Editing a minibinder for a DUF2283 domain-containing protein

The target is a DUF2283 domain-containing protein.

Target sequence: MLRKFNFDYDFENDSLFLFDPKSKSKASIELDDFIIDFNSHKEVSGIELLNASSFFKGVDLEGKTIDKQMLKGIQDCKIEITPKSNFIMIKFLLLFKSKKLLTTPVFIPTINEPSPAVAY

Starting binder: SERERELREIRRELREEIAELRREGAEDGAEALEQLLEQVDEIEAGRISSATVAYEDEDGEVVVVAVLLNLEAAAQ

Co-folded model of the target and the binder:
Amino acid sequence: MLRKFNFDYDFENDSLFLFDPKSKSKASIELDDFIIDFNSHKEVSGIELLNASSFFKGVDLEGKTIDKQMLKGIQDCKIEITPKSNFIMIKFLLLFKSKKLLTTPVFIPTINEPSPAVAY
Amino acid sequence: SERERELREIRRELREEIAELRREGAEDGAEALEQLLEQVDEIEAGRISSATVAYEDEDGEVVVVAVLLNLEAAAQ
């Protein structure tokens, strides 16, 4: 079920934070550039995407349509997260002020690099 | 196994969404999710730990869909 989240883009750190202001984060996990926050009911309360402009650069064939300046212009966000025992499936929708930003949006994950674990 | 069952569920959900997008004529989204579906095979094989695709829907929203391997999500 898609939920409307508030959002904040930290331009200096290139970090996109999506959060439910009615939900308090109690725990977090880190997966690649995603930090996923959970409340006391094991429901997702927020998602932080590190290096957000680099992530979105791979979505456009030219890599130029979603940059840090465009991320400041996010108008709306909806999110659906389906945590399972072995996997997490995330779907979120971002509306930007400027329409038709992407021509052929395909993102290919690049690497299996070790990342710091977020302790609970 | 629970892992195999969860992968079957993820693939089923993706295939259903692909079929819906194709019925709506949203081929860019359908192709993006087809690529994600192929990447799930790579996650199953252990070659990658996550796969993400994005596309723009007809309302101008950027849709991002990700599948992440993580057992830690259950340990809260």

All structures and outcomes here are computed by a model, not measured.

What happens when the binder takes Glu13 to Met and Ala54 to Ser? Glu13 forms a salt bridge with target Lys84, and Ala54 rests against target Val59.

Result: Predicted affinity is about the same, so the starting binder remains the parent sequence. Met13 meets target Thr82 and Met89, perhaps offsetting the lost bridge, while Ser54 adds a hydrogen bond to Val59's backbone.

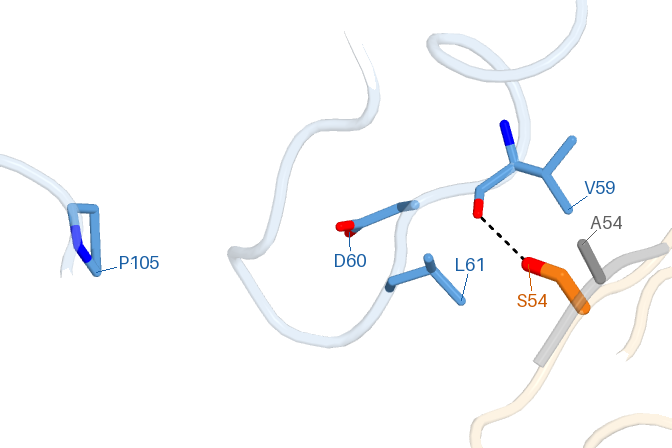
Ala54 to Ser, with the old side chain gray, the new one orange, and target residues including Val59 and Leu61 blue. Throughout, dashed lines are the polar contacts of just the one model drawn; the discussion ignores those that don't recur across predictions.

What about Ile48 to Leu with Ser49 to Lys? In this binder loop, Ile48 contacts target Asn112, and Ser49 grazes target Asp32 and Asn112.

Result: The candidate ranks about level and is set aside. Lys49 pairs with Asp32, but Leu48 only brushes the target, so the effects may cancel.

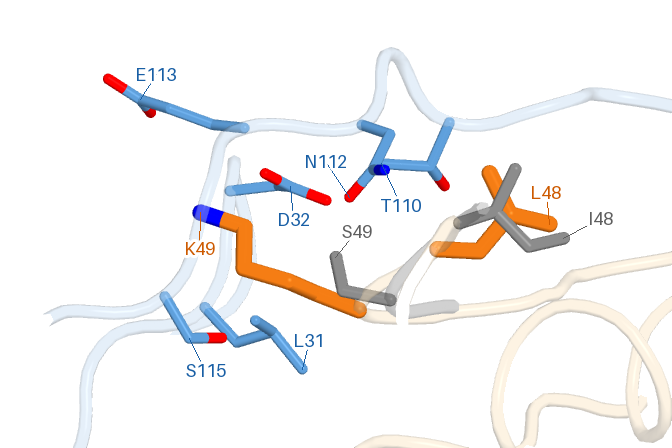
Ile48 to Leu and Ser49 to Lys near target Asp32 and Asn112.

How do Glu6 to Leu, Glu17 to Asp and Asn70 to Arg fare? Glu6 hydrogen-bonds to target Ser85 and Asn86, Glu17 pairs with target Lys91, and Asn70 contacts target Leu31 and Asn86.

Result: Predicted affinity decreases sharply, and the parent sequence stays. The model cannot place the binder reliably. Leucine cannot supply Glu6's side-chain hydrogen bonds, though any of the edits could be responsible.

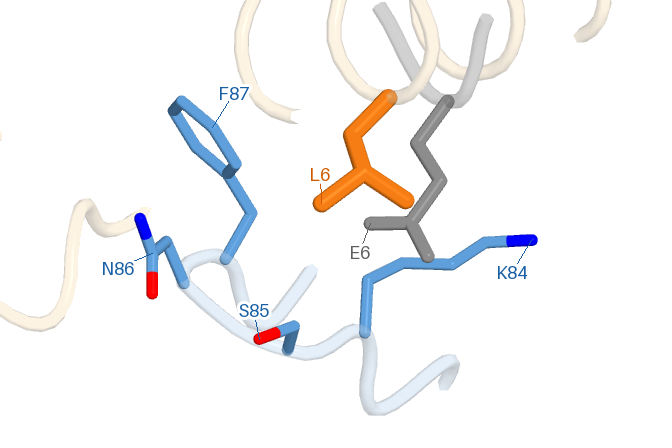
Glu6 to Leu beside target Lys84 through Phe87.

What follows from Ile10 to Asp, Val64 to Leu and Gln76 to Val? Ile10 lies against target Lys84 and Phe87, Val64 pairs backbones with target Phe92, and Gln76 has no lasting contact.

Result: This candidate scores far below the parent sequence. Asp10 hydrogen-bonds to target Ser85 and Asn86 while binder Glu6 loses some of its hold there, suggesting that the acids compete. Leu64 adds target Phe56, and Val76 stays free.

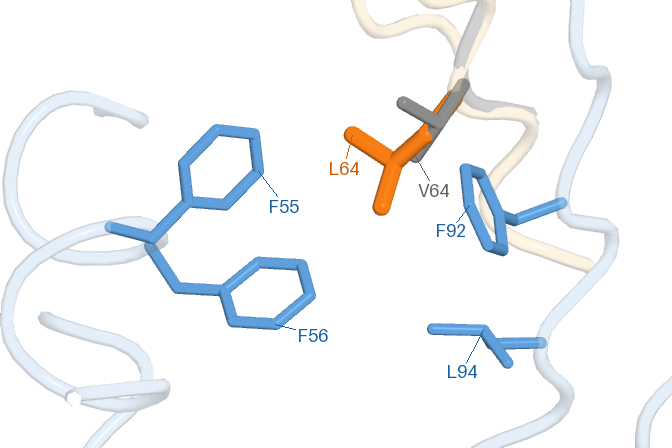
Val64 to Leu near target Phe56 and Phe92.

What do Val62 to Gln and Leu68 to Phe do? On the binder's second strand, Val62 touches target Phe96, and Leu68 touches target Phe34 and Ile90.

Result: The modelled interaction gets weaker, and both edits are dropped. Backbone pairing and those contacts survive, and Phe68 adds target Leu31, so the contacts alone do not explain the decline.

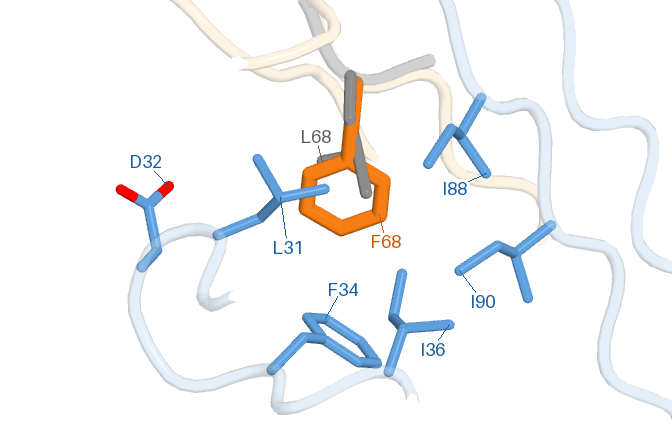
Leu68 to Phe among target Leu31, Phe34 and Ile90.

What if Leu68 to Lys accompanies Ser50 to Tyr? Leu68 sits against target Phe34 and Ile90, while Ser50 skims target Asp32.

Result: The candidate is far less likely to bind, by the model, and is discarded. Its placement is uncertain. Putting a charge into a hydrophobic patch is a plausible cause, although Tyr50 may contribute.

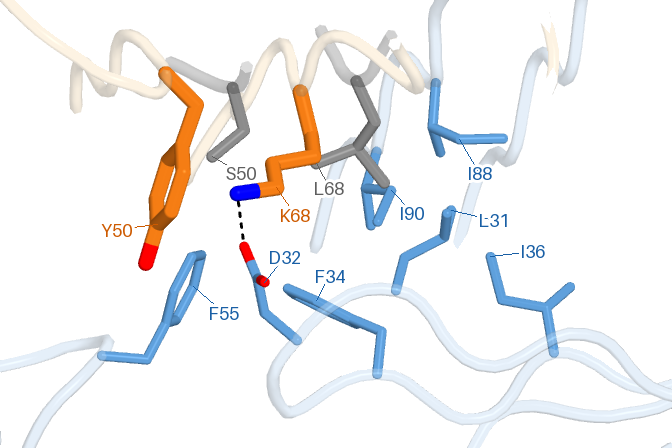
Leu68 to Lys and Ser50 to Tyr near target Asp32, Phe34 and Ile90.

How does the binder respond to Arg47 to His and Val64 to Gln? Arg47's backbone hydrogen-bonds to target Asn112, and Val64 leans on target Phe92.

Result: It ranks much lower, and neither edit is kept. His47 has no stable contact. Gln64 keeps its backbone pairing but brings a polar amide against target Phe55 and Phe56, which probably compensate poorly for the water it sheds.

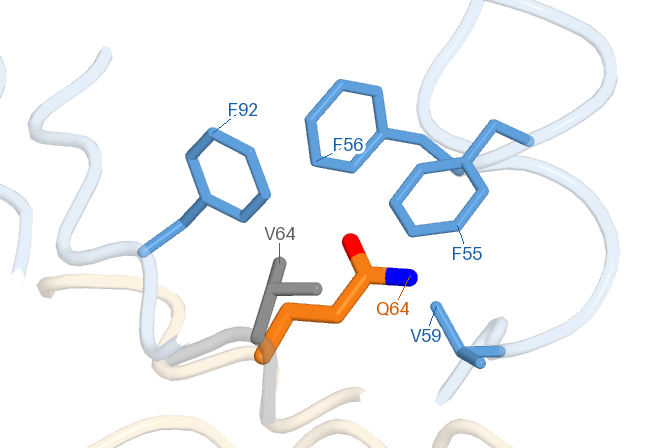
Val64 to Gln beside target Phe55, Phe56 and Phe92.

Do Ser50 to Asn, Glu56 to Val and Glu72 to Pro matter? The old residues lightly touch target Asp32, Lys100 through Leu102, and Ile29, respectively.

Result: Predicted affinity hardly moves, so the parent sequence stands. Asn50 hydrogen-bonds to Asp32, Val56 settles against Leu102, and Pro72 has no steady partner. These contacts may be peripheral.

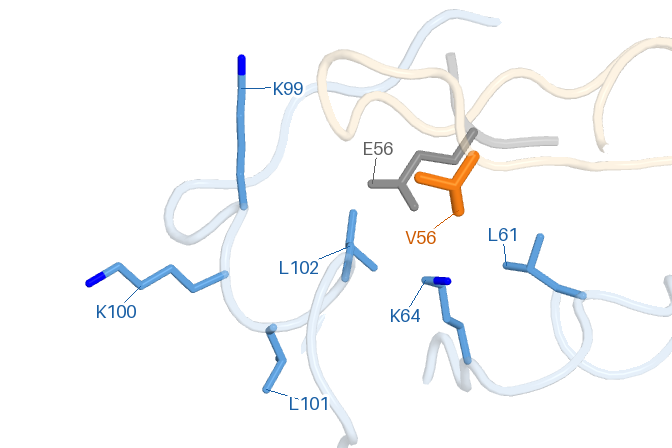
Glu56 to Val near target Lys100 and Leu102.

What comes of Glu13 to Asn with Val64 to Met? Glu13 bridges to target Lys84, and Val64 contacts target Phe92.

Result: The candidate roughly ties and is not adopted. Asn13 loses the bridge, which again seems dispensable. Met64 reaches target Phe55, Phe56 and Val59 as well as Phe92, suggesting room for a flexible nonpolar chain.

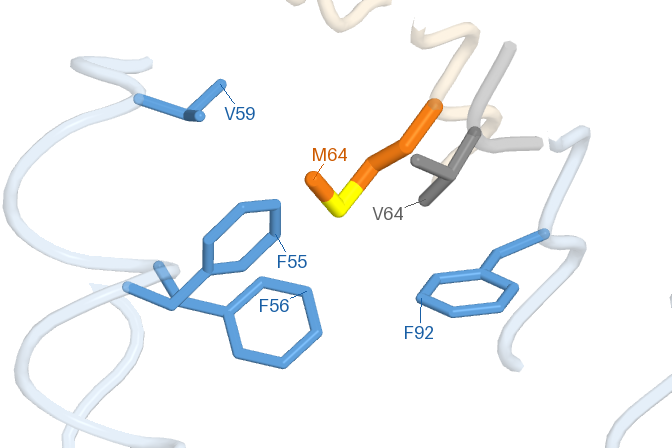
Val64 to Met among target Phe55, Phe56, Val59 and Phe92.

Where do Glu6 to Ile, Asp28 to Gln and Gln76 to Asn lead? Glu6 hydrogen-bonds to target Ser85 and Asn86, Asp28 grazes target Thr103, and Gln76 is free.

Result: The modelled interaction gets much weaker, with no dependable binding arrangement, and the edits are dropped. Since the other positions contribute little contact, losing Glu6's hydrogen bonds is the likeliest cause.

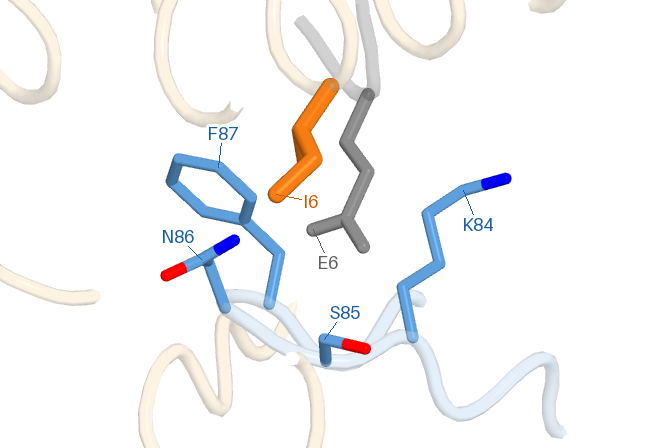
Glu6 to Ile, laid onto the earlier design's pose, beside target Lys84 through Phe87.

What is the effect of Ile10 to Val and Gln39 to Leu? Ile10 touches target Lys84 and Phe87, while Gln39 has no regular partner.

Result: The ranking is essentially unchanged, and the parent sequence stays. Val10 exchanges Phe87 for target Met89, and Leu39 just reaches target Phe107. A smaller hydrophobic residue seems acceptable at binder position 10.

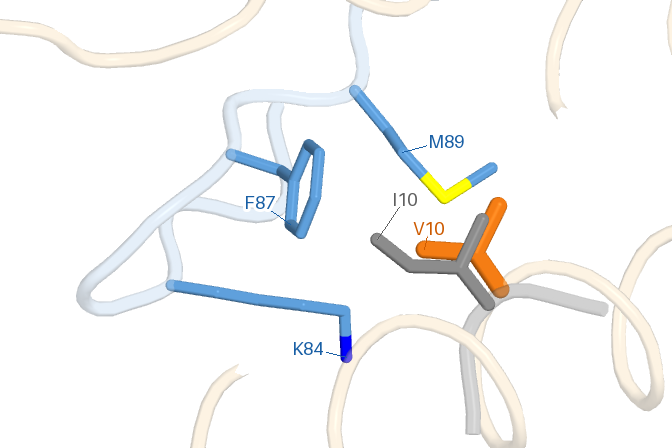
Ile10 to Val near target Lys84, Phe87 and Met89.

How do Glu61 to Arg and Ala66 to Val fare? Glu61 lies on target Leu93 and Leu95, and Ala66 pairs backbones with target Ile90.

Result: Predicted affinity increases, and this candidate becomes the parent sequence. Val66 keeps the pairing and adds target Phe34 and Phe92. Arg61 retains both leucines but approaches the like charge of target Lys78, and binder Glu56 gains a salt bridge to target Lys64. Fuller hydrophobic packing by Val66 is a plausible reason, though neither edit is tested alone.

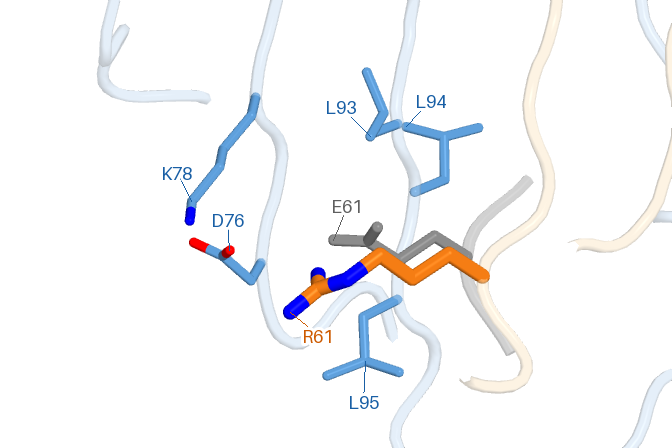
Glu61 to Arg near target Lys78, Leu93 and Leu95.

What happens with Arg61 to Gln and Leu68 to Val? Arg61 touches target Leu93 and Leu95 near Lys78, and Leu68 now contacts target Leu31 and Phe34.

Result: The candidate scores below the new parent sequence. The binder shifts, Gln61 keeps the leucines without the repulsion, and Val68 touches target Leu31 and Ile88 but not Phe34. Valine may be too short for this patch.

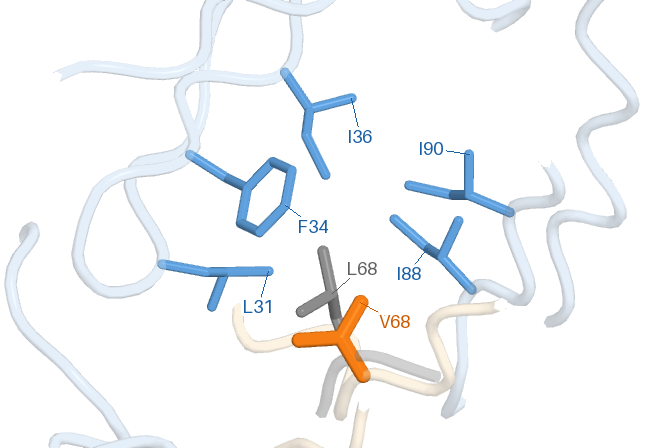
Leu68 to Val among target Leu31, Phe34 and Ile88.

What about Glu6 to Leu, Leu7 to Val and Leu14 to Phe? Along the binder's first helix, Glu6 holds target Lys84 through Phe87, Leu7 touches Phe87, and Leu14 brushes target Met89.

Result: Predicted affinity decreases, and the edits are left behind. Leu6 touches only target Asn86, Val7 loses contact, and Phe14 meets Phe87. The new packing apparently cannot replace the lost contacts, including binder Glu9's salt bridge to Lys84.

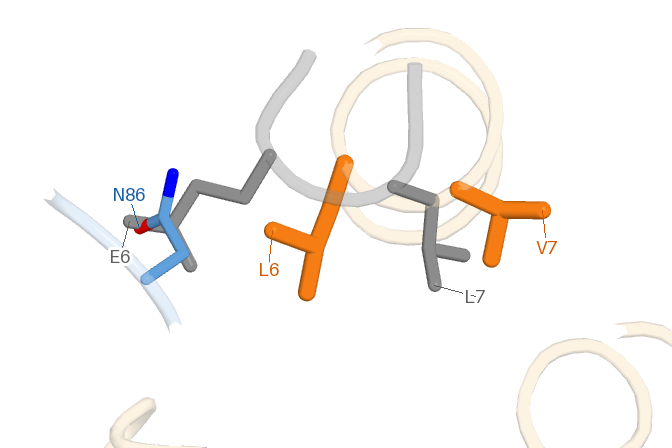
Glu6 to Leu and Leu7 to Val near target Asn86, with the old binder laid onto the new pose.

What do Ile10 to Arg and Ala54 to Val bring? Ile10 rests on target Lys84 and Phe87, and Ala54 on target Val59.

Result: The candidate ranks lower and is not kept. Val54 adds target Leu102 and backbone pairing with target Val106, but the binder moves. Arg10 lies against target Asn86 and Phe87, and its length and charge may unsettle the helix's fit.

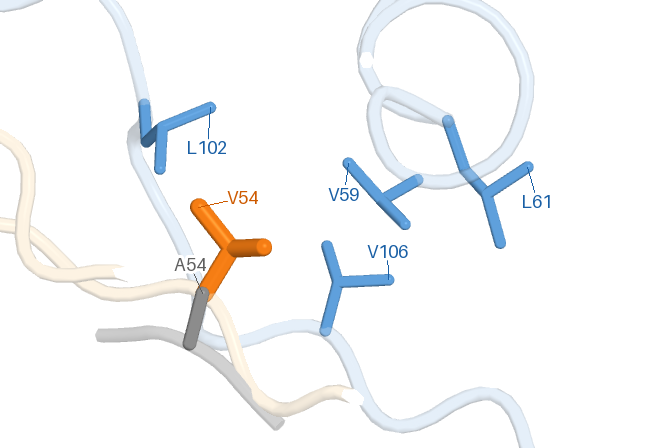
Ala54 to Val near target Val59, Leu102 and Val106.

How do Leu7 to Arg, Arg61 to Ile and Glu72 to Arg compare? Leu7 contacts target Phe87, Arg61 target Leu93 and Leu95, and Glu72 target Ile29.

Result: The modelled interaction gets far weaker, so the parent sequence holds. Neither new arginine finds a lasting partner, and Ile61 keeps only Leu93. The binder shifts and its Glu6 loses a hydrogen bond to target Asn86, so a disturbed helix may be partly responsible.

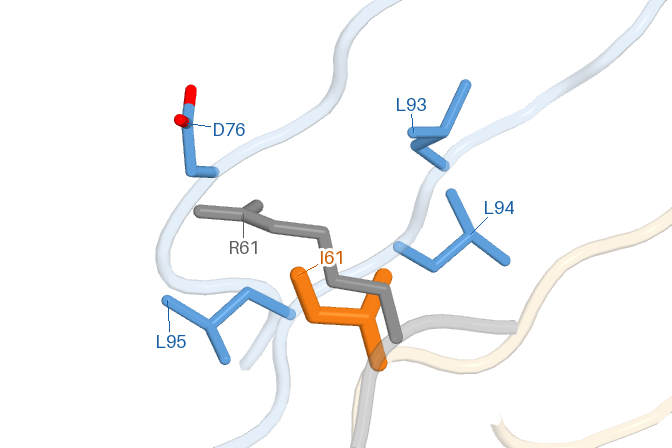
Arg61 to Ile beside target Leu93 and Leu95.

What follows from Arg3 to Tyr, Val53 to Ala and Asn70 to Asp? Arg3 touches target Asn86 and Phe87, Val53 has no stable contact, and Asn70 touches target Leu31 and Asn86.

Result: The candidate scores above the parent sequence and replaces it. Tyr3 keeps the same partners, Ala53 stays clear, and Asp70 retains Leu31 and backbone pairing with Asn86. Binder Glu6 gains a hydrogen bond to target Ser85, and binder Ile10 reaches target Met89. An aromatic ring may suit Phe87, but the contacts do not single out an edit.

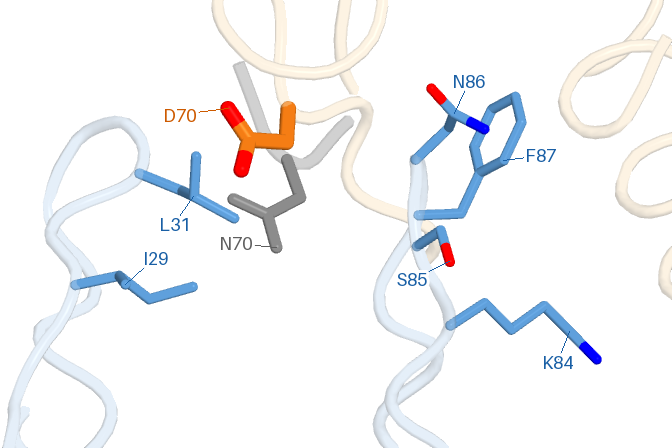
Asn70 to Asp near target Leu31 and Asn86.

This candidate is the best overall, ranking far above the start with a confidently predicted interface. It carries Arg3 to Tyr, Val53 to Ala, Glu61 to Arg, Ala66 to Val and Asn70 to Asp.

Final binder: SEYERELREIRRELREEIAELRREGAEDGAEALEQLLEQVDEIEAGRISSATAAYEDEDGRVVVVVVLLDLEAAAQ

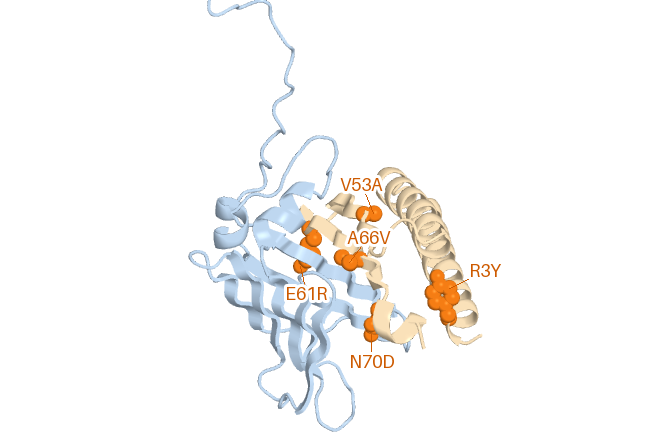
The final complex, with the target pale blue, the binder pale orange, and side chains that differ from the start as orange spheres.

The predictions favor a binder strand whose positions 62, 64, 66 and 68 pair backbones with target Leu94, Phe92, Ile90 and Ile88. Its side chains face a phenylalanine-rich surface, where the model prefers valine at 62 and 66, valine or methionine at 64, and leucine at 68. The predictions also favor a helix against target Lys84 through Phe87, with binder Glu6 supplying hydrogen bonds and Tyr3, Leu7 and Ile10 gathering around the target's Phe87.

Although the edits always come in groups, the pattern argues against a hydrophobic residue at binder position 6, a charge at 7 or 10, polar residues on the strand's hydrophobic face, and resizing Leu68. Binder positions 13, 48, 49 and 56 appear more forgiving.